# Mutating a helical minibinder against a secreted protein

The target is a secreted protein, possibly represented here by just one of its domains. Its binding site spans several β-strands, the face of a helix and nearby loops, mixing nonpolar side chains with a few polar and positively charged ones.

Target sequence: MPRNLCLIRPCLGLTTRIECEIRPLAGENGLWTLLCAAGMAGAQPTAIKAQGPFYGPFVAEGVLEAIADCLAQQGYVVADDPPIWQLHLQAELRRINGERTRNLGDFQFHPEP

Starting binder, 67 residues: MSFRERARRLRNNPRLRREFERDLREFRRKIERLRRRGDPEEARRIEIIGFNTLDFMEFVYRAIFGA

All structures and effects on binding described here come from computation, not experiment.

In the starting model, binder helix 1 lies against target L12, L14 and M40, and helix 2 meets the target helix at C70 and Q74. Helix 3 contacts both that helix and the strands. Each candidate is made from the running best, initially the starting binder, and compared with it.

## Candidate 1: D23F

Binder D23, in helix 2, rests against target Q74 and hydrogen-bonds to it. Replacing it with phenylalanine gives a much better predicted binder, which becomes the running best. F23 contacts target C70 as well as Q74, and binder F56 gains a backbone hydrogen bond with target Q51. The ring probably covers this partly nonpolar surface without the cost of burying a charge.

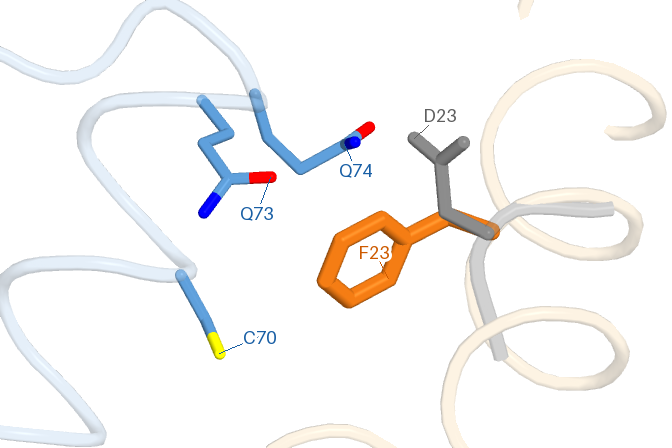
D23F beside target C70, Q73 and Q74, with the old side chain gray, the new one orange and target residues blue. Dashes in these pictures mark polar contacts in a single prediction; only those that persist from model to model count as bonds in the text.

## Candidate 2: N13S

Serine replaces N13, a binder loop residue lying against target L12. The mutation is predicted to be neutral and is not kept. The shorter serine only grazes L12, suggesting that this contact contributes little.

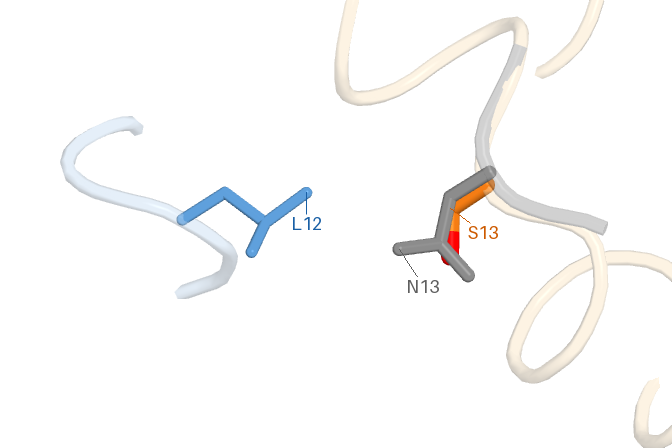
N13S beside target L12.

## Candidate 3: F59L

F59 in binder helix 3 covers target C36, A37, A38, A47, I48 and K49. With leucine in its place, the modelled interaction gets far weaker, so F59 stays. The variant cannot be placed reliably on the target, leaving its contacts unknown. Leucine may lack the broad, flat face needed to cover these strands.

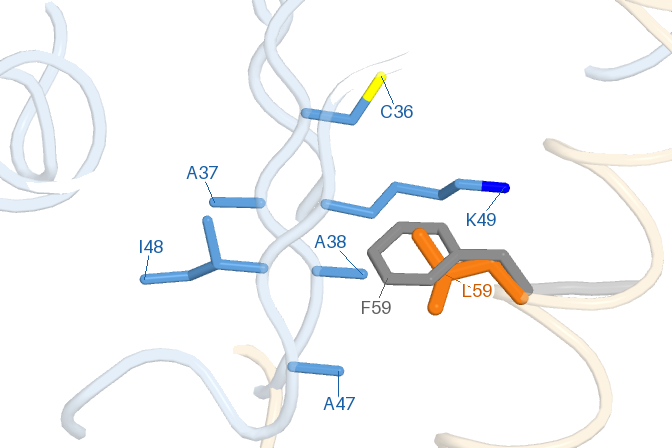
F59L laid onto the earlier design's pose, with target C36, A37, A38, A47, I48 and K49.

## Candidate 4: L16E/E19A

In binder helix 2, L16 contacts target L12, while E19 brushes target R9 and Q74. Changing them to glutamate and alanine, respectively, leaves predicted binding about the same, and neither is retained. E16 forms a salt bridge with target R9 and touches C11, but A19 has no steady partner and binder F20 loses target Q74. The gains and losses may cancel.

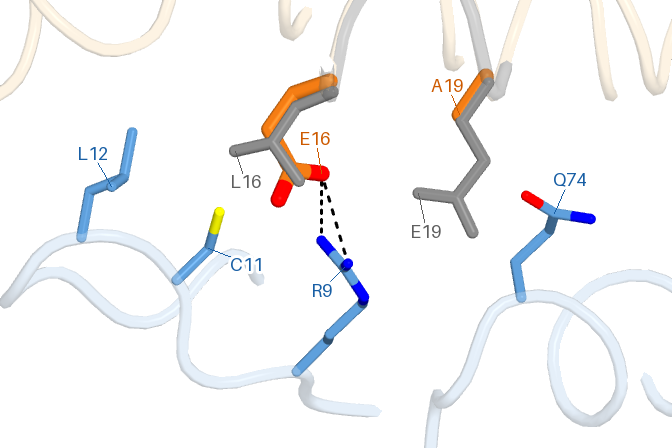
L16E/E19A with target R9, C11, L12 and Q74.

## Candidate 5: F20L

Binder F20, in helix 2, leans on target Q74. Leucine here is strongly disfavored by the calculation and is discarded. L20 makes no lasting target contact. In helix 3, I49 reaches target G62, but D55 loses its salt bridge to target K49 and A63 leaves target A38. These distant changes suggest that the ring helps set how the binder's helices sit on the site.

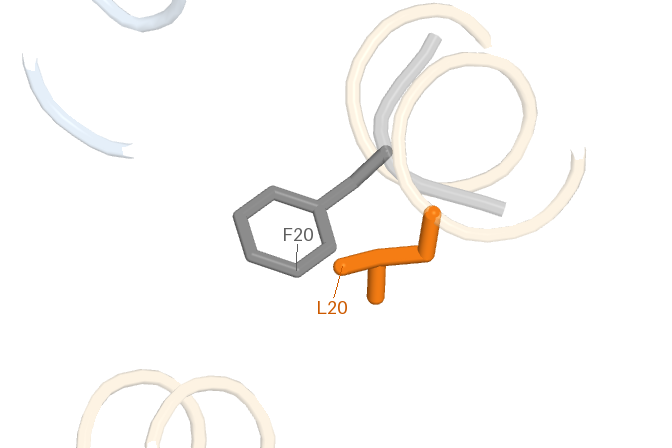
F20L, with the old binder laid onto the new pose.

## Candidate 6: N52E/F56L

Both mutations fall in binder helix 3. N52 hydrogen-bonds to target Q51 and touches F54 and V63, while F56 lies among target I18, C20, C36, Q51 and I67. The double mutant is a poorer predicted binder and is set aside.

E52 keeps the hydrogen bonds but loses target V63. L56 loses target I18 and C20 and the backbone bond with Q51. New contacts from binder R45 and I49 apparently do not compensate. Either the added charge or the altered packing could be responsible.

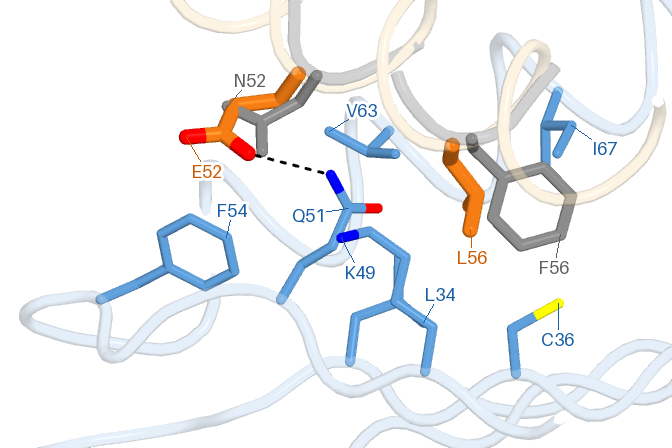
N52E/F56L with target L34, C36, K49, Q51, F54, V63 and I67.

## Candidate 7: F23V/F51L

Valine replaces binder F23, which covers target C70 and Q74, and leucine replaces F51, a helix 3 residue without a steady target contact. The pair is predicted to be deleterious and is dropped. V23 scarcely reaches C70, L51 remains off the interface, and the salt bridge from binder D55 to target K49 disappears. Lost coverage at position 23 is a plausible cause, although F51L may contribute.

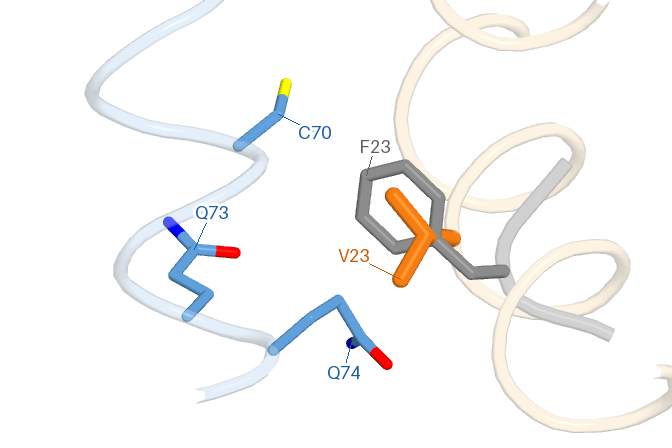
F23V with target C70, Q73 and Q74.

## Candidate 8: F20N/I64E

Two nonpolar binder residues become polar: F20, which touches target Q74, and I64 in helix 3, which touches target T16. The result is a far poorer predicted binder, and the running best stands. No dependable binding geometry emerges. Loss of the F20 ring would fit the result for F20L, but this pair alone cannot assign the cause.

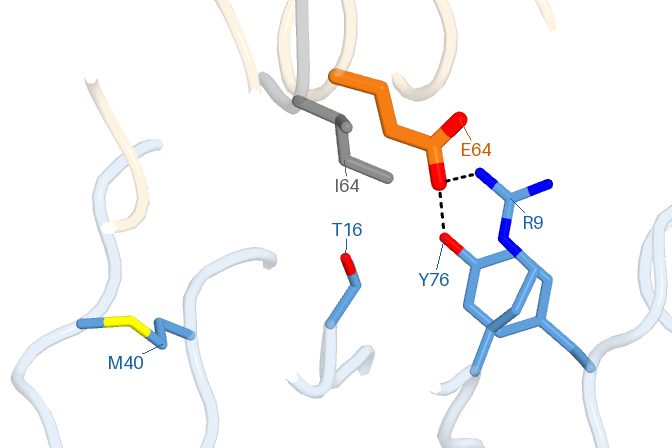
I64E with target R9, T16, M40 and Y76.

## Candidate 9: D55H

D55 in binder helix 3 forms a salt bridge with target K49. Histidine leaves the modelled interaction essentially unchanged and is not adopted. H55 makes only glancing contact with target K49 and Q51, and binder F20 loses target Q74. The salt bridge seems dispensable, perhaps because water competes well for both charges.

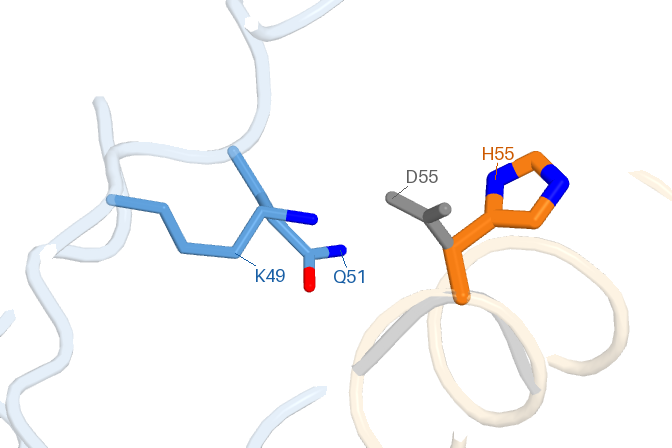
D55H with target K49 and Q51.

## Candidate 10: F23L/R29A

In binder helix 2, leucine replaces F23 over target C70 and Q74, and alanine replaces R29, which has no regular target partner. The calculation strongly disfavors the pair, so neither is kept. L23 still touches both target residues and A29 stays off the interface, so the contacts do not explain the loss. An aromatic face may fit better at 23, or R29 may support the binder's own fold.

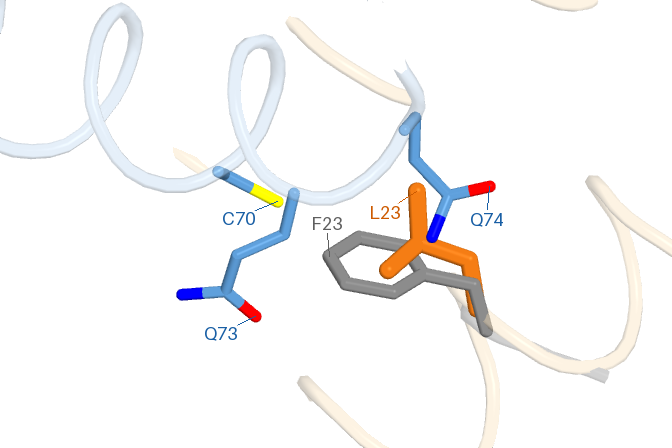
F23L with target C70, Q73 and Q74.

## Candidate 11: I64E

Binder I64, against target T16, now changes to glutamate on its own. This is predicted to be neutral, and isoleucine stays. E64 forms a salt bridge with target R9 and a hydrogen bond to Y76, possibly offset by helix 3 losing contact with target A37 and A38. This tolerance points to F20N as the likelier source of the loss in candidate 8.

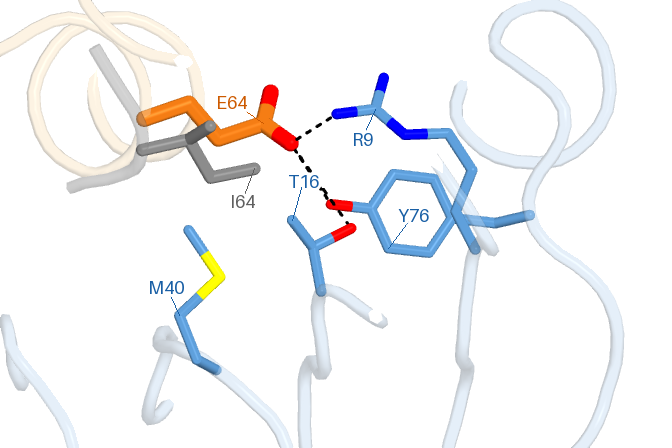
I64E beside target R9, T16, M40 and Y76.

## Candidate 12: L10Q/E19V

L10 in binder helix 1 contacts target C11, L12 and M40, while binder E19 skims target R9 and Q74. With glutamine and valine at these positions, predicted binding hardly changes, and the running best remains. Q10 keeps target M40 and reaches T16, and V19 just brushes Q74. Glutamine's methylene groups may supply some of the packing that leucine provides.

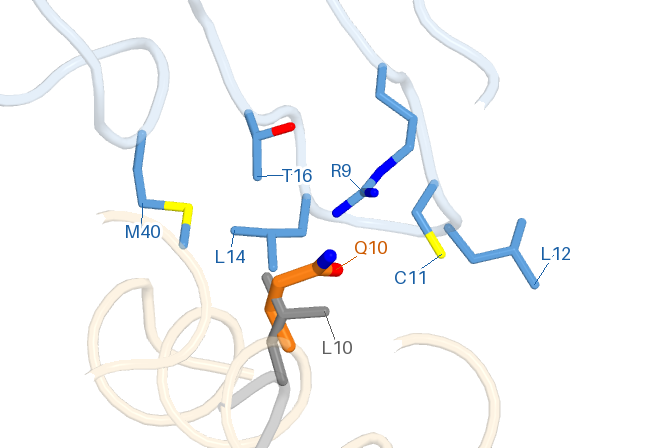
L10Q with target R9, C11, L12, L14, T16 and M40.

## Candidate 13: F59S

Serine replaces the binder's F59 ring over target strand residues C36 to A38 and A47 to K49. The mutation is predicted to be highly deleterious and is rejected. As with leucine, the model finds no trustworthy placement. Both results suggest that this patch, with its small alanine side chains, needs a large residue to cover it.

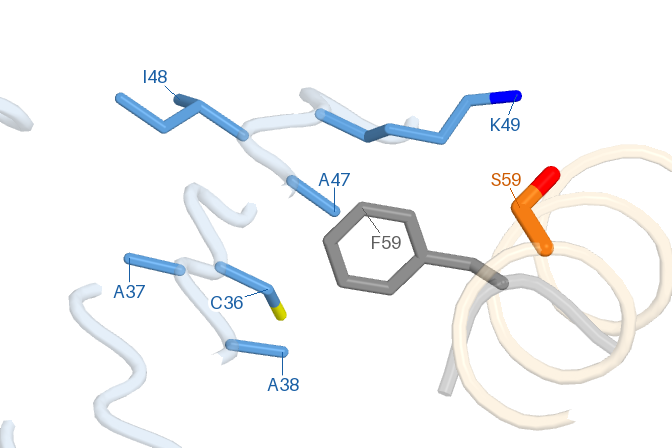
F59S with target C36, A37, A38, A47, I48 and K49.

## Candidate 14: F56V

Binder F56 contacts target I18, C20, C36, Q51 and I67. With valine there, the modelled interaction gets stronger, and F56V joins D23F in the running best.

V56 retains only target C36, Q51 and I67. Around Q51, binder N52 trades a backbone hydrogen bond for packing, and binder D55 gains a hydrogen bond while losing its salt bridge to target K49. A compact side chain may let helix 3 settle more comfortably. Leucine in candidate 6 is also smaller than phenylalanine, but it is longer than valine and comes with N52E.

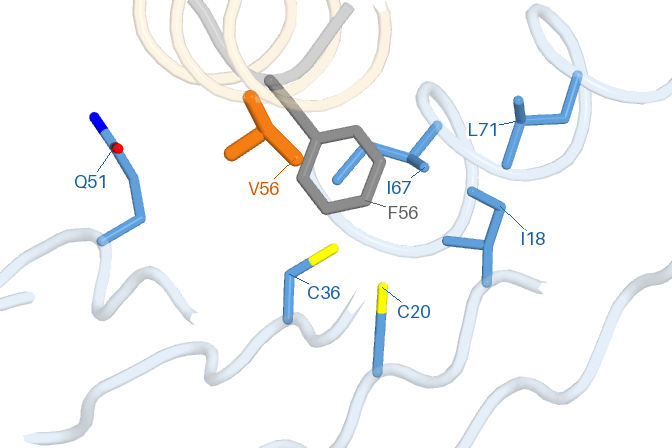
F56V with target I18, C20, C36, Q51, I67 and L71.

## Candidate 15: A7V/F59W

A7 in binder helix 1 hardly reaches target L14, and binder F59 now covers target C36, A38 and A47 to K49. Enlarging them to valine and tryptophan is predicted to be beneficial, and both mutations enter the running best.

V7 lies against target L14 and M40, while W59 adds target A37 to the ring's contacts. Binder E19 and D55 form salt bridges with target R9 and K49, respectively, although V56 loses target C36 and A63 loses target A38. Both mutations plausibly bury more nonpolar surface, but their contributions cannot be separated.

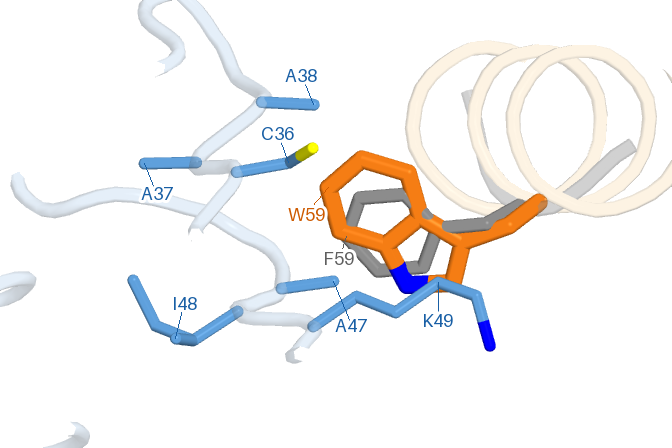
F59W with target C36, A37, A38, A47, I48 and K49.

## Candidate 16: E19D/I64L

Binder E19 now pairs with target R9, and binder I64 touches target T16 and G39. Substituting aspartate and leucine yields a poorer predicted binder, which is not carried forward. D19 loses the salt bridge, whereas L64 keeps the same partners. Aspartate's shorter reach, leucine's different branching or their combination could account for the loss.

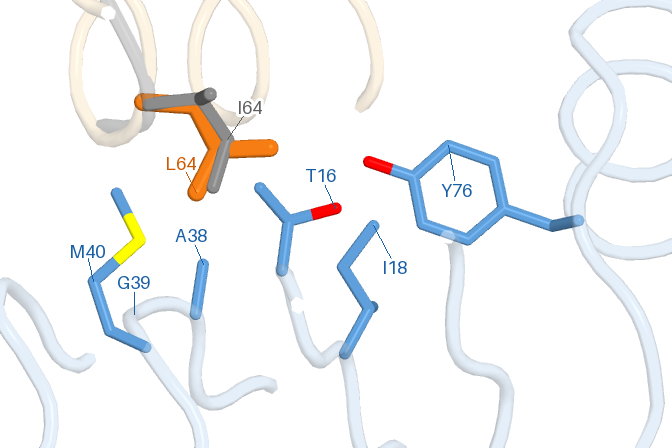
I64L with target T16, I18, A38, G39, M40 and Y76.

## Candidate 17: R6V

R6 in binder helix 1 hydrogen-bonds to the backbone of target G13 and lies along L14. Valine makes the modelled interaction much weaker, so arginine is retained. V6 still touches L14 but cannot supply that hydrogen bond. Binder V7 and L10 both lose target L14, and L10 also loses M40, suggesting that arginine anchors this stretch of helix.

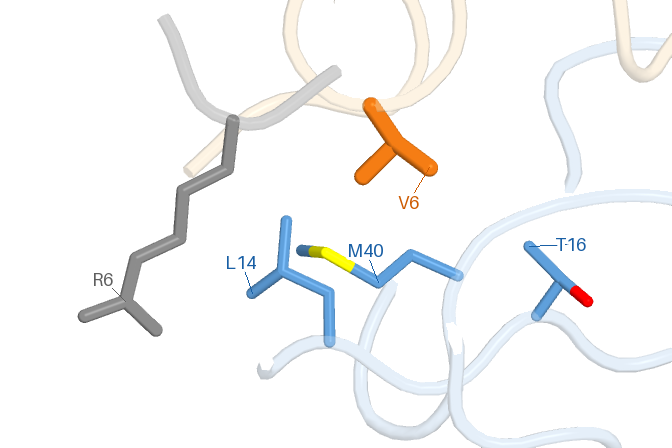
R6V with target L14, T16 and M40, the old binder laid onto the new pose.

## Candidate 18: L10F/I64L

Phenylalanine replaces binder L10, which contacts target L12, L14 and M40, and leucine replaces binder I64 beside target T16 and G39. The calculation shows no clear preference, and neither is kept. F10 exchanges target L12 for C11 and T16, while L64 preserves its neighbors. Both positions may be tolerant, or opposing effects may balance.

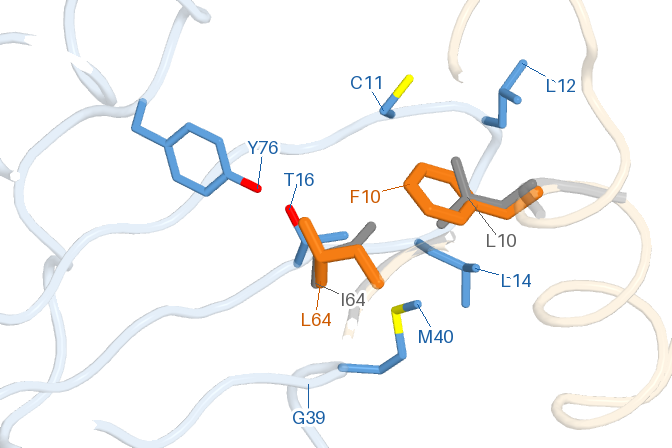
L10F/I64L with target C11, L12, L14, T16, G39, M40 and Y76.

## Candidate 19: E19D

Binder E19, the salt-bridge partner of target R9, is shortened to aspartate with no other change. The mutation is predicted to be neutral, and E19 stays. D19 loses the bridge and only grazes target Q74. Breaking this bridge therefore seems insufficient to explain candidate 16, where I64L probably plays a part.

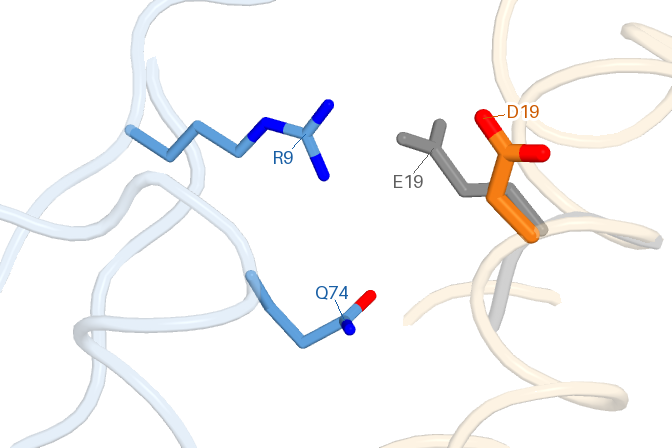
E19D with target R9 and Q74.

## The overall best: D23F/F56V/A7V/F59W

The design from candidate 15 is the overall best. It is a far better predicted binder than the starting design, and its interface is modelled with confidence.

Final sequence: MSFRERVRRLRNNPRLRREFERFLREFRRKIERLRRRGDPEEARRIEIIGFNTLDVMEWVYRAIFGA

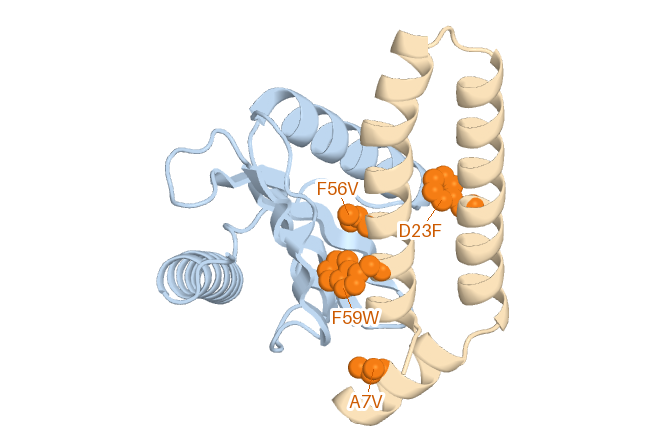
The final complex, with the target pale blue, the binder pale orange and the side chains that differ from the start as orange spheres.

## What this target wants from a binder

The predictions favor aromatic side chains on two surfaces. Binder position 59 covers the target strands at C36 to A38 and A47 to K49, where phenylalanine serves and tryptophan, tested together with V7, is favored. Phenylalanine at binder position 23 covers the target helix at C70, Q73 and Q74, with binder F20 alongside.

At binder position 56, the calculation prefers compact valine to phenylalanine against target Q51 and I67, with binder N52 and D55 hydrogen-bonding to Q51. In helix 1, it favors arginine at position 6, reaching the backbone of target G13, while binder F3, V7 and L10 cover target L14 and M40.

Binder positions 10, 13, 19 and 55 appear more tolerant, and salt bridges to target R9 or K49 bring little predicted benefit by themselves. The predictions argue mainly against replacing the rings at 20, 23 or 59 with smaller aliphatic or polar residues, and against exchanging R6 for a short nonpolar side chain.